# Minibinder variants against a Mycobacteriales ImmA/IrrE family metallo-endopeptidase

The target is an ImmA/IrrE family metallo-endopeptidase from Mycobacteriales, or possibly one domain of it.

Target sequence: MREHRYHPWRVLRDLPHITLRWSAAVTRGRVDGHTITLHPLLTQAERRSTLAHELVHLERGPAPPHLTGREELLVEEIAARRLVNLNDLADAIVWHDGHAHDEMADDLWVDRAILVARIRALRPDERAYIEQIVAKREGSA

Starting binder sequence: NPNLKVTRTGKRMIKILADAAAKEVRGYSEEEIQAVAEDITKDMTPDQKIYFRMLLDELIARQ

In silico complex, binder last:
């Protein structure tokens, strides 16, 4: 086994005091106290991505009101790093040469926002690693 | 534009970020666009920042 994959539904199952609700009153998802609410019309990739985002909010607790924008960016970065490891991102880039952003996200089983957040979160050494892996795989043909 | 030192893979990743940023900044002021661009590119090389901003400006102009 090379890497242990993050399973947000398994994480939720292991938190029996947390209630899951379904409501169209939220845009995508929300956490209030011990309740996570998800929009019922999300795709499977969107549900997985949104649940991971809300679990990070649950773990971190409420932010001060003047820092909510900064907190949302940090929460999305943490969720994206959990959902998409570097090797899977590199594989998706190799496979999808061009502008197939939605196909990349689908292959990673995440929504487009999480894919963007993962690329945005790349540190210089991580970016160099991906460039090296992609060059090796494209050059080995 | 000069030959920027950005790899082909780097350009593909930056394009994804620029596309998303162009959608986010619809209706933003120039100051707000600059703040978003600076945050997105904070860990990029100077040539990568130039490439990102060139793409962002082009995409905004097409809106």
């Amino acid at each position: 086994m090379r890497e242990h994959r993050y399973h947000p539904w398994r994480v939720l199952r292991d938190l029996p005091h947390i209630t899951l609700r379904w409501s169209a009153a939220v845009t995508r998802g929300r956490v209030d106290g011990h309740t996570i609410t998800l929009h019922p019309l999300l795709t499977q990739a969107e549900r997985r991505s949104t649940l991971a985002h809300e679990l990070v909010h649950l773990e971190r607790g409420p932010a001060p009101p003047h820092l909510t924008g900064r907190e949302e960016l940090l929460v999305e970065e943490i969720a994206a790093r959990r959902l998409v490891n570097l090797n899977d991102l590199a594989d998706a880039i190799v496979w999808h040469d061009g502008h197939a952003h939605d196909e990349m996200a689908d292959d990673l089983w995440v929504d487009r926002a999480i894919l963007v957040a993962r690329i945005r979160a790349l540190r210089p050494d991580e970016r160099a690693y991906i460039e090296q892996i992609v060059a090796k795989r494209e050059g080995s043909a | 534009n000069p030959n920027l030192k950005v790899t082909r893979t780097g350009k593909r990743m930056i394009k994804i970020l620029a596309d998303a940023a162009a959608k986010e900044v619809r209706g933003y002021s120039e100051e707000e666009i600059q703040a978003v661009a600076e945050d997105i590119t904070k860990d990029m090389t100077p040539d990568q920042k130039i490439y990102f901003r060139m793409l962002l400006d082009e995409l905004i102009a097409r809106q």

All structures here are computed rather than measured, so every effect on binding is a prediction.

Trial 1. The mutation L17->W replaces a leucine in binder helix 1 that rests against target I119 and R120. In this variant, the predicted interaction with the target is greatly weakened. No reliable bound arrangement emerges, possibly because the indole is too bulky for the site. The starting sequence remains the working design.

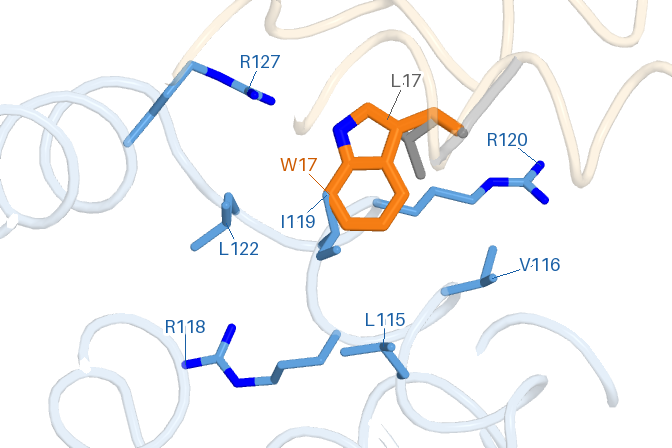
L17->W overlaid on the earlier design's pose, with the old side chain gray, the new one orange and target residues, including I119 and R120, blue. Throughout, dashed lines are the polar contacts of just the one model drawn; the text follows the consensus of the predictions, so the two can differ.

Trial 2. I16->H changes a helix 1 isoleucine that sits against target H101, M104 and I119. The mutation makes predicted binding much weaker. The binder cannot be placed with confidence, which suggests that a polar ring suits this largely hydrophobic patch poorly.

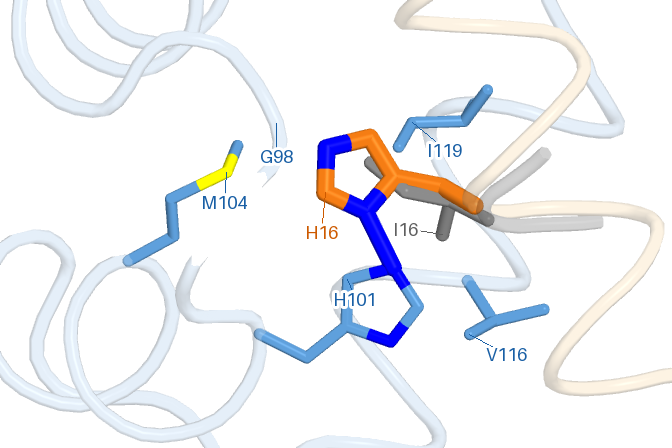
I16->H with target H101, M104 and I119.

Trial 3. T7->D alters a binder loop threonine that touches and hydrogen-bonds to target E131. The variant is expected to bind less strongly. The aspartate still touches E131, but like charges replace the hydrogen bond, and their repulsion is the likely cost.

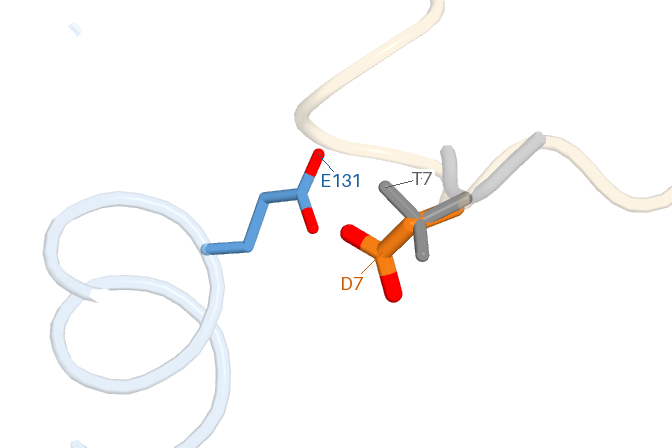
T7->D beside target E131.

Trial 4. M44->F replaces a binder loop methionine that only grazes target R127. In this variant, the modelled interaction is greatly strengthened. The phenylalanine lies against R127, and this fuller contact probably explains the gain. M44->F joins the working design.

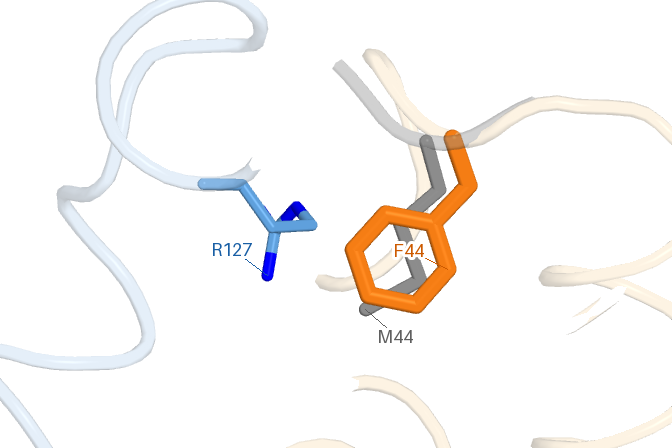
M44->F beside target R127.

Trial 5. D39->R reverses the charge of a helix 2 aspartate that forms a salt bridge with target R120. The mutation makes computed binding weaker. The arginine reaches target L73 but puts a positive charge near R120, apparently turning attraction into repulsion.

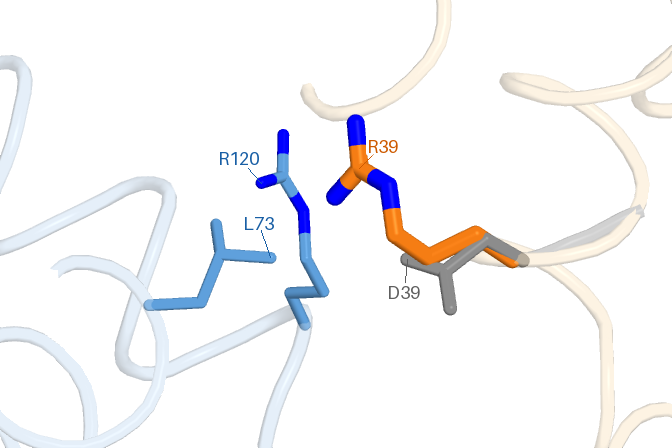
D39->R with target L73 and R120.

Trial 6. I16->A and D43->E are made together. Binder I16 contacts target H101, M104 and I119, while the binder's loop residue D43 touches target P124. The variant is predicted to bind far less strongly, and it has no dependable pose. Lost hydrophobic bulk at position 16 would fit trial 2, though the two mutations cannot be separated.

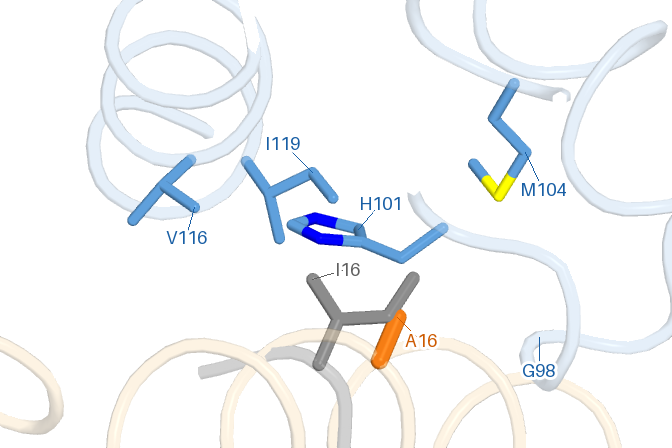
I16->A with target H101, M104 and I119.

Trial 7. T9->A trims a helix 1 threonine that lies against target E131 and V134. In this variant, the predicted interaction is essentially preserved. Alanine keeps both contacts, so the hydroxyl and extra methyl seem dispensable. The working design retains T9.

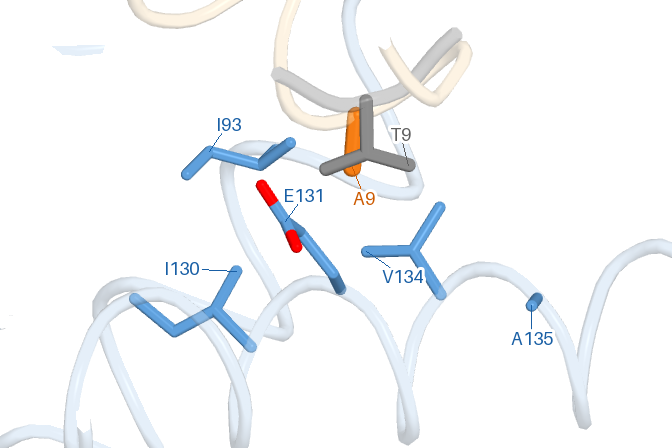
T9->A with target I93, E131 and V134.

Trial 8. R12->V is paired with L55->K. Binder R12, in helix 1, touches target I93, D97 and G98 and forms salt bridges with D97 and E138; binder L55, in helix 3, has no consistent target contact. The pair makes predicted binding stronger.

Valine keeps the packing without the salt bridges, and K55 makes no lasting contact. Binder R8 gains hydrogen bonds to the target backbone at I93 and H96, binder T9 shifts from target V134 to I93, and binder M13 loses target I130. The smaller valine may let its neighbours settle better, but neither mutation is tested alone. Both enter the working design.

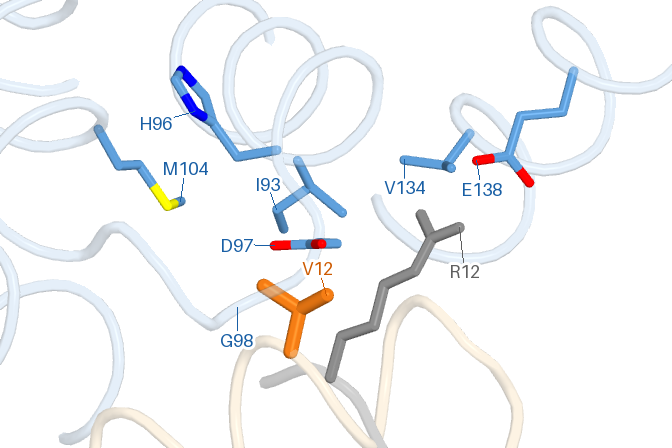
R12->V with target I93, D97, G98 and E138.

Trial 9. R8->I removes a helix 1 arginine that hydrogen-bonds to the backbone of target I93 and H96 and forms a salt bridge with E138. The variant is expected to bind less strongly. Isoleucine finds no stable partner, and losing those polar links is the likely cause. Nearby, binder T9 and V12 leave target I93 and binder G10 loses its backbone hydrogen bond to target E131, although contacts with target V134 and I130 return.

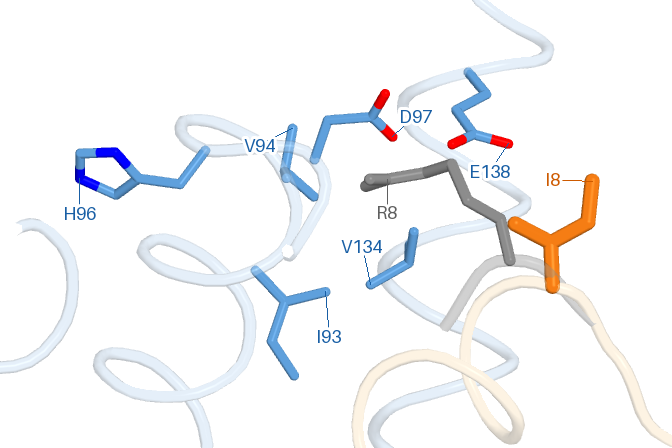
R8->I with target I93, H96 and E138.

Trial 10. M13->Q is combined with D43->R. Binder M13, in helix 1, lies against target I93, I119 and R127; binder D43 touches target P124 and forms a salt bridge with R127. In this variant, the computed interaction is greatly weakened.

Glutamine stays against I93 and I119 and hydrogen-bonds to R127, while the new arginine merely skims target residues 121 to 124. Contacts around binder positions 8 to 10 also rearrange. A polar amide on a hydrophobic surface and the lost salt bridge could each contribute.

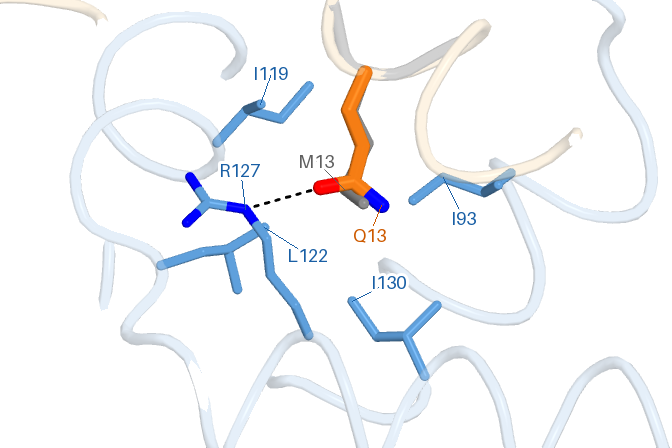
M13->Q with target I93, I119 and R127.

Trial 11. V12->M lengthens the binder side chain that touches target I93, D97 and G98. The mutation makes predicted binding no different. Methionine holds I93 and G98, suggesting that another nonpolar residue can serve. Binder R8 loses its hydrogen bonds to the target backbone and binder T9 leaves I93, perhaps offset by renewed contacts with target V134 and I130. The working design keeps V12.

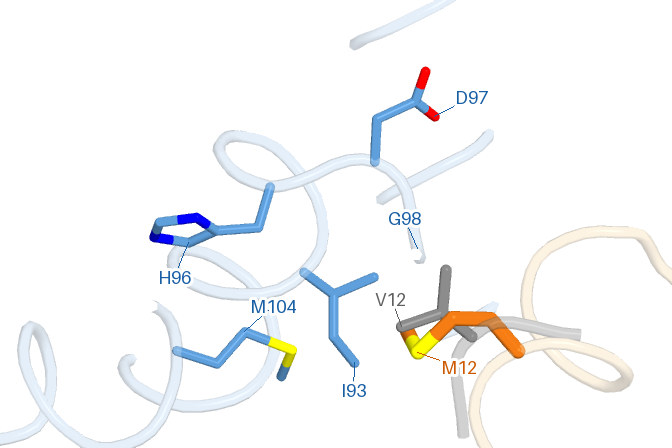
V12->M with target I93, D97 and G98.

Trial 12. K5->N and I40->V change a binder loop lysine with no regular target contact and a helix 2 isoleucine that leans on target R120. The variant is predicted to bind about as strongly. The asparagine is likewise unengaged and the valine only brushes R120, so this packing seems to matter little. Neither mutation is kept.

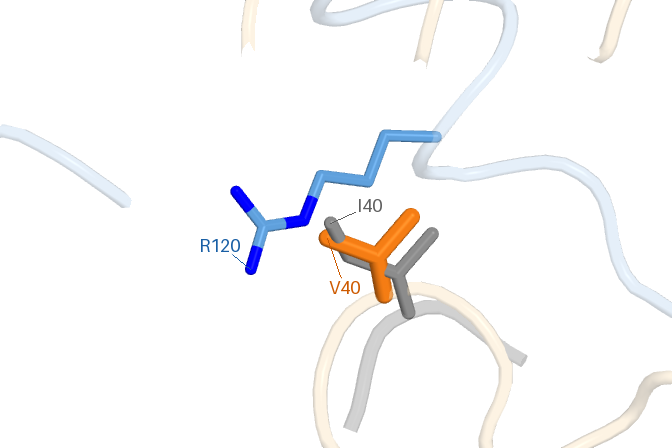
I40->V beside target R120.

Trial 13. T9->A is tried again, now in a binder carrying V12 and K55, where the threonine touches target I93 and E131. In this variant, the predicted interaction is strengthened.

Alanine sits against target E131 and V134, and binder M13 regains target I130. Binder Q48 now hydrogen-bonds to E131, while binder T7 and G10 cease to. The small side chain may allow a better seating of the helix, and the contrast with trial 7 suggests that the benefit depends on the surrounding sequence. T9->A joins the working design.

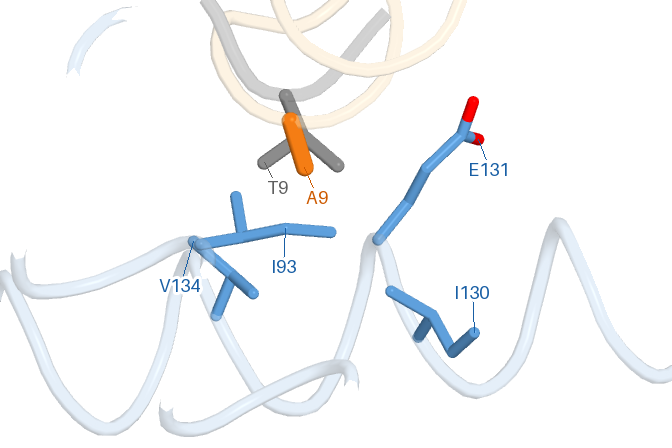
T9->A with target I93, I130, E131 and V134.

Trial 14. Q48->R replaces the helix 3 glutamine that hydrogen-bonds to target E131. The mutation makes modelled binding much weaker. With no trustworthy pose, there are no contacts to explain this. Arginine could in principle pair with E131, but it may be too long here or be repelled by target R127.

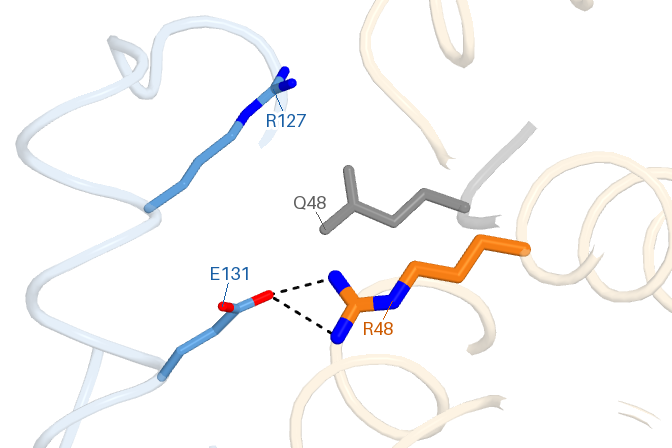
Q48->R with target R127 and E131.

Trial 15. V12->N puts an amide where the binder's valine meets target I93, D97 and G98. The variant is expected to bind less strongly. Asparagine retains only G98, and binder R8 and K15 lose their hydrogen bonds to the target backbone. Since methionine also costs R8 those bonds without a penalty, the lost I93 packing or the lost bond from K15 to D97 is the likelier cause.

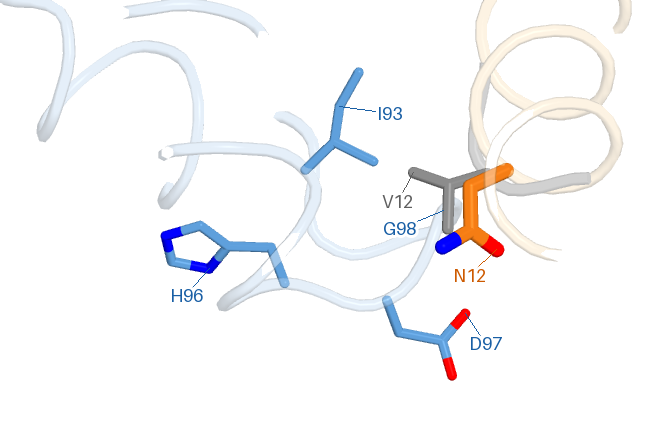
V12->N with target I93, H96, D97 and G98.

Trial 16. L17->W is repeated on the current working design, whose leucine still contacts target I119 and R120. In this variant, the computed interaction is greatly weakened. Tryptophan reaches both residues, but R120 loses its salt bridge with binder D39 and its contact with binder I40. The large ring probably crowds R120 away from helix 2.

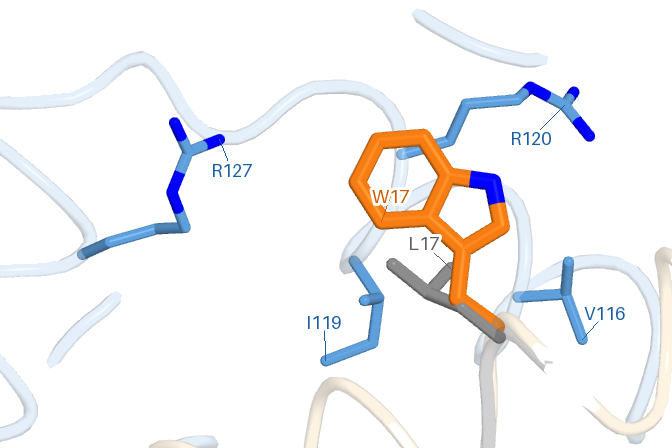
L17->W with target V116, I119, R120 and R127.

Trial 17. F44->V shrinks the binder loop residue lying against target R127. The mutation leaves predicted binding about the same. Valine also rests on R127, which suggests that the gain in trial 4 reflects firm nonpolar contact and does not require an aromatic ring. The working design keeps F44.

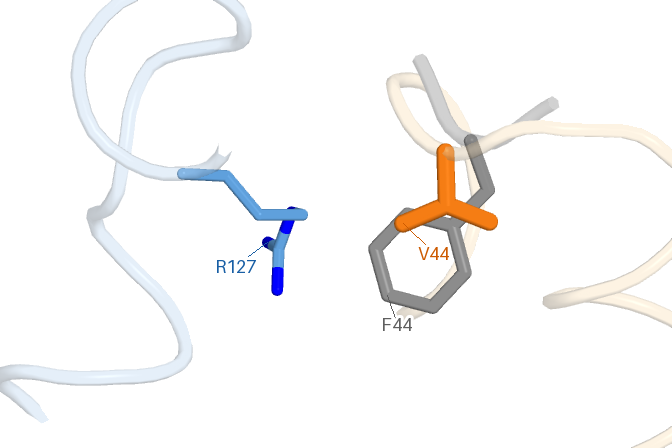
F44->V beside target R127.

Trial 18. E24->M replaces a helix 1 glutamate in marginal contact with target R120. The variant is expected to bind about as strongly. Methionine has no persistent target contact, so the position appears peripheral. Binder I40 slips off R120 with little apparent cost, in line with trial 12. The mutation is not kept.

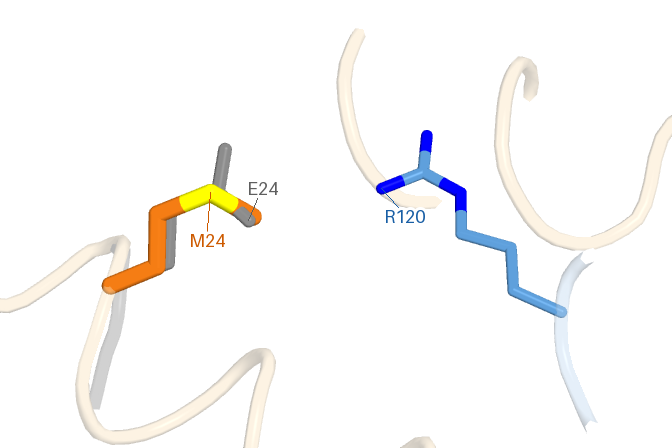
E24->M near target R120.

Trial 19. T7->S removes a methyl group from the binder threonine that still touches target E131 but no longer hydrogen-bonds to it. In this variant, the predicted interaction is essentially preserved. Serine hardly reaches E131, so that packing seems minor, which supports charge as the problem in trial 3. The working design keeps T7.

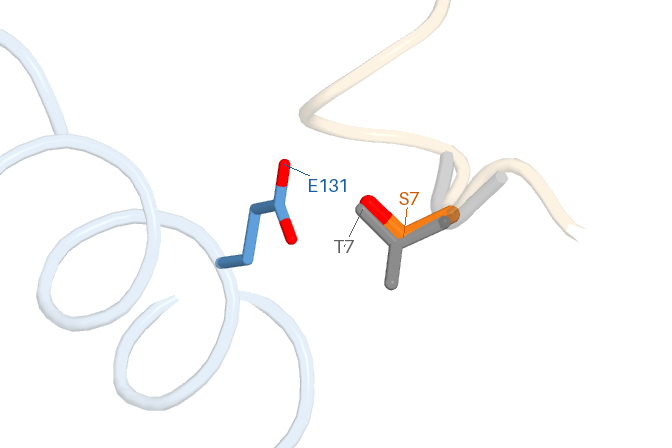
T7->S beside target E131.

The best design overall is the working design from trial 13, carrying T9->A, R12->V, M44->F and L55->K. It is predicted to bind far more strongly than the start, and its interface is modelled with confidence.

Final binder sequence: NPNLKVTRAGKVMIKILADAAAKEVRGYSEEEIQAVAEDITKDFTPDQKIYFRMKLDELIARQ

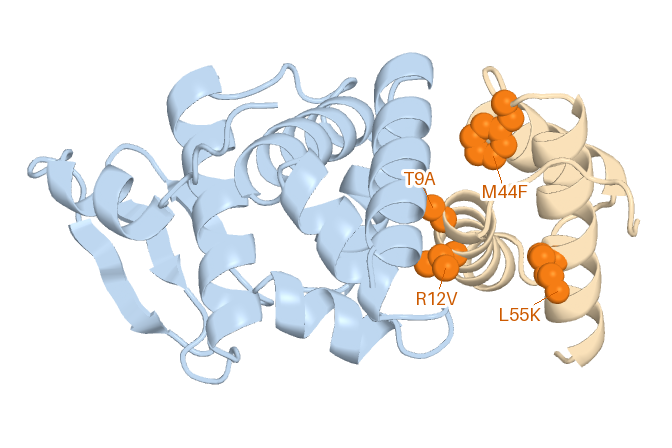
The whole final complex, with the target pale blue, the binder pale orange and side chains that differ from the start as orange spheres.

Against this target, the predictions favor a helix 1 face of moderately sized nonpolar residues. Binder I16 covers target H101, M104 and I119, and binder L17 meets target I119 and R120. Valine or methionine suits position 12, against target I93. Binder M13 spans target I93, I119 and I130, though it is never changed alone. Alanine is favored at position 9 once V12 and K55 are present.

Around this face, the predictions favor complementary polar groups: binder R8 with target E138 and the nearby backbone, binder D39 with target R120, binder Q48 with target E131 and, less certainly, binder D43 with target R127. Binder position 44 does best with a nonpolar side chain that sits firmly on R127, either phenylalanine or valine. Positions 5, 24 and 40 tolerate the mutations tried.

The binder changes to avoid, on these predictions, are tryptophan at 17, polar residues at 12 or 16, an acid at 7, arginine at 39 or 48, and loss of the arginine at 8. Alanine at 16 and glutamine at 13 are also suspect, although each appears only alongside a mutation at 43.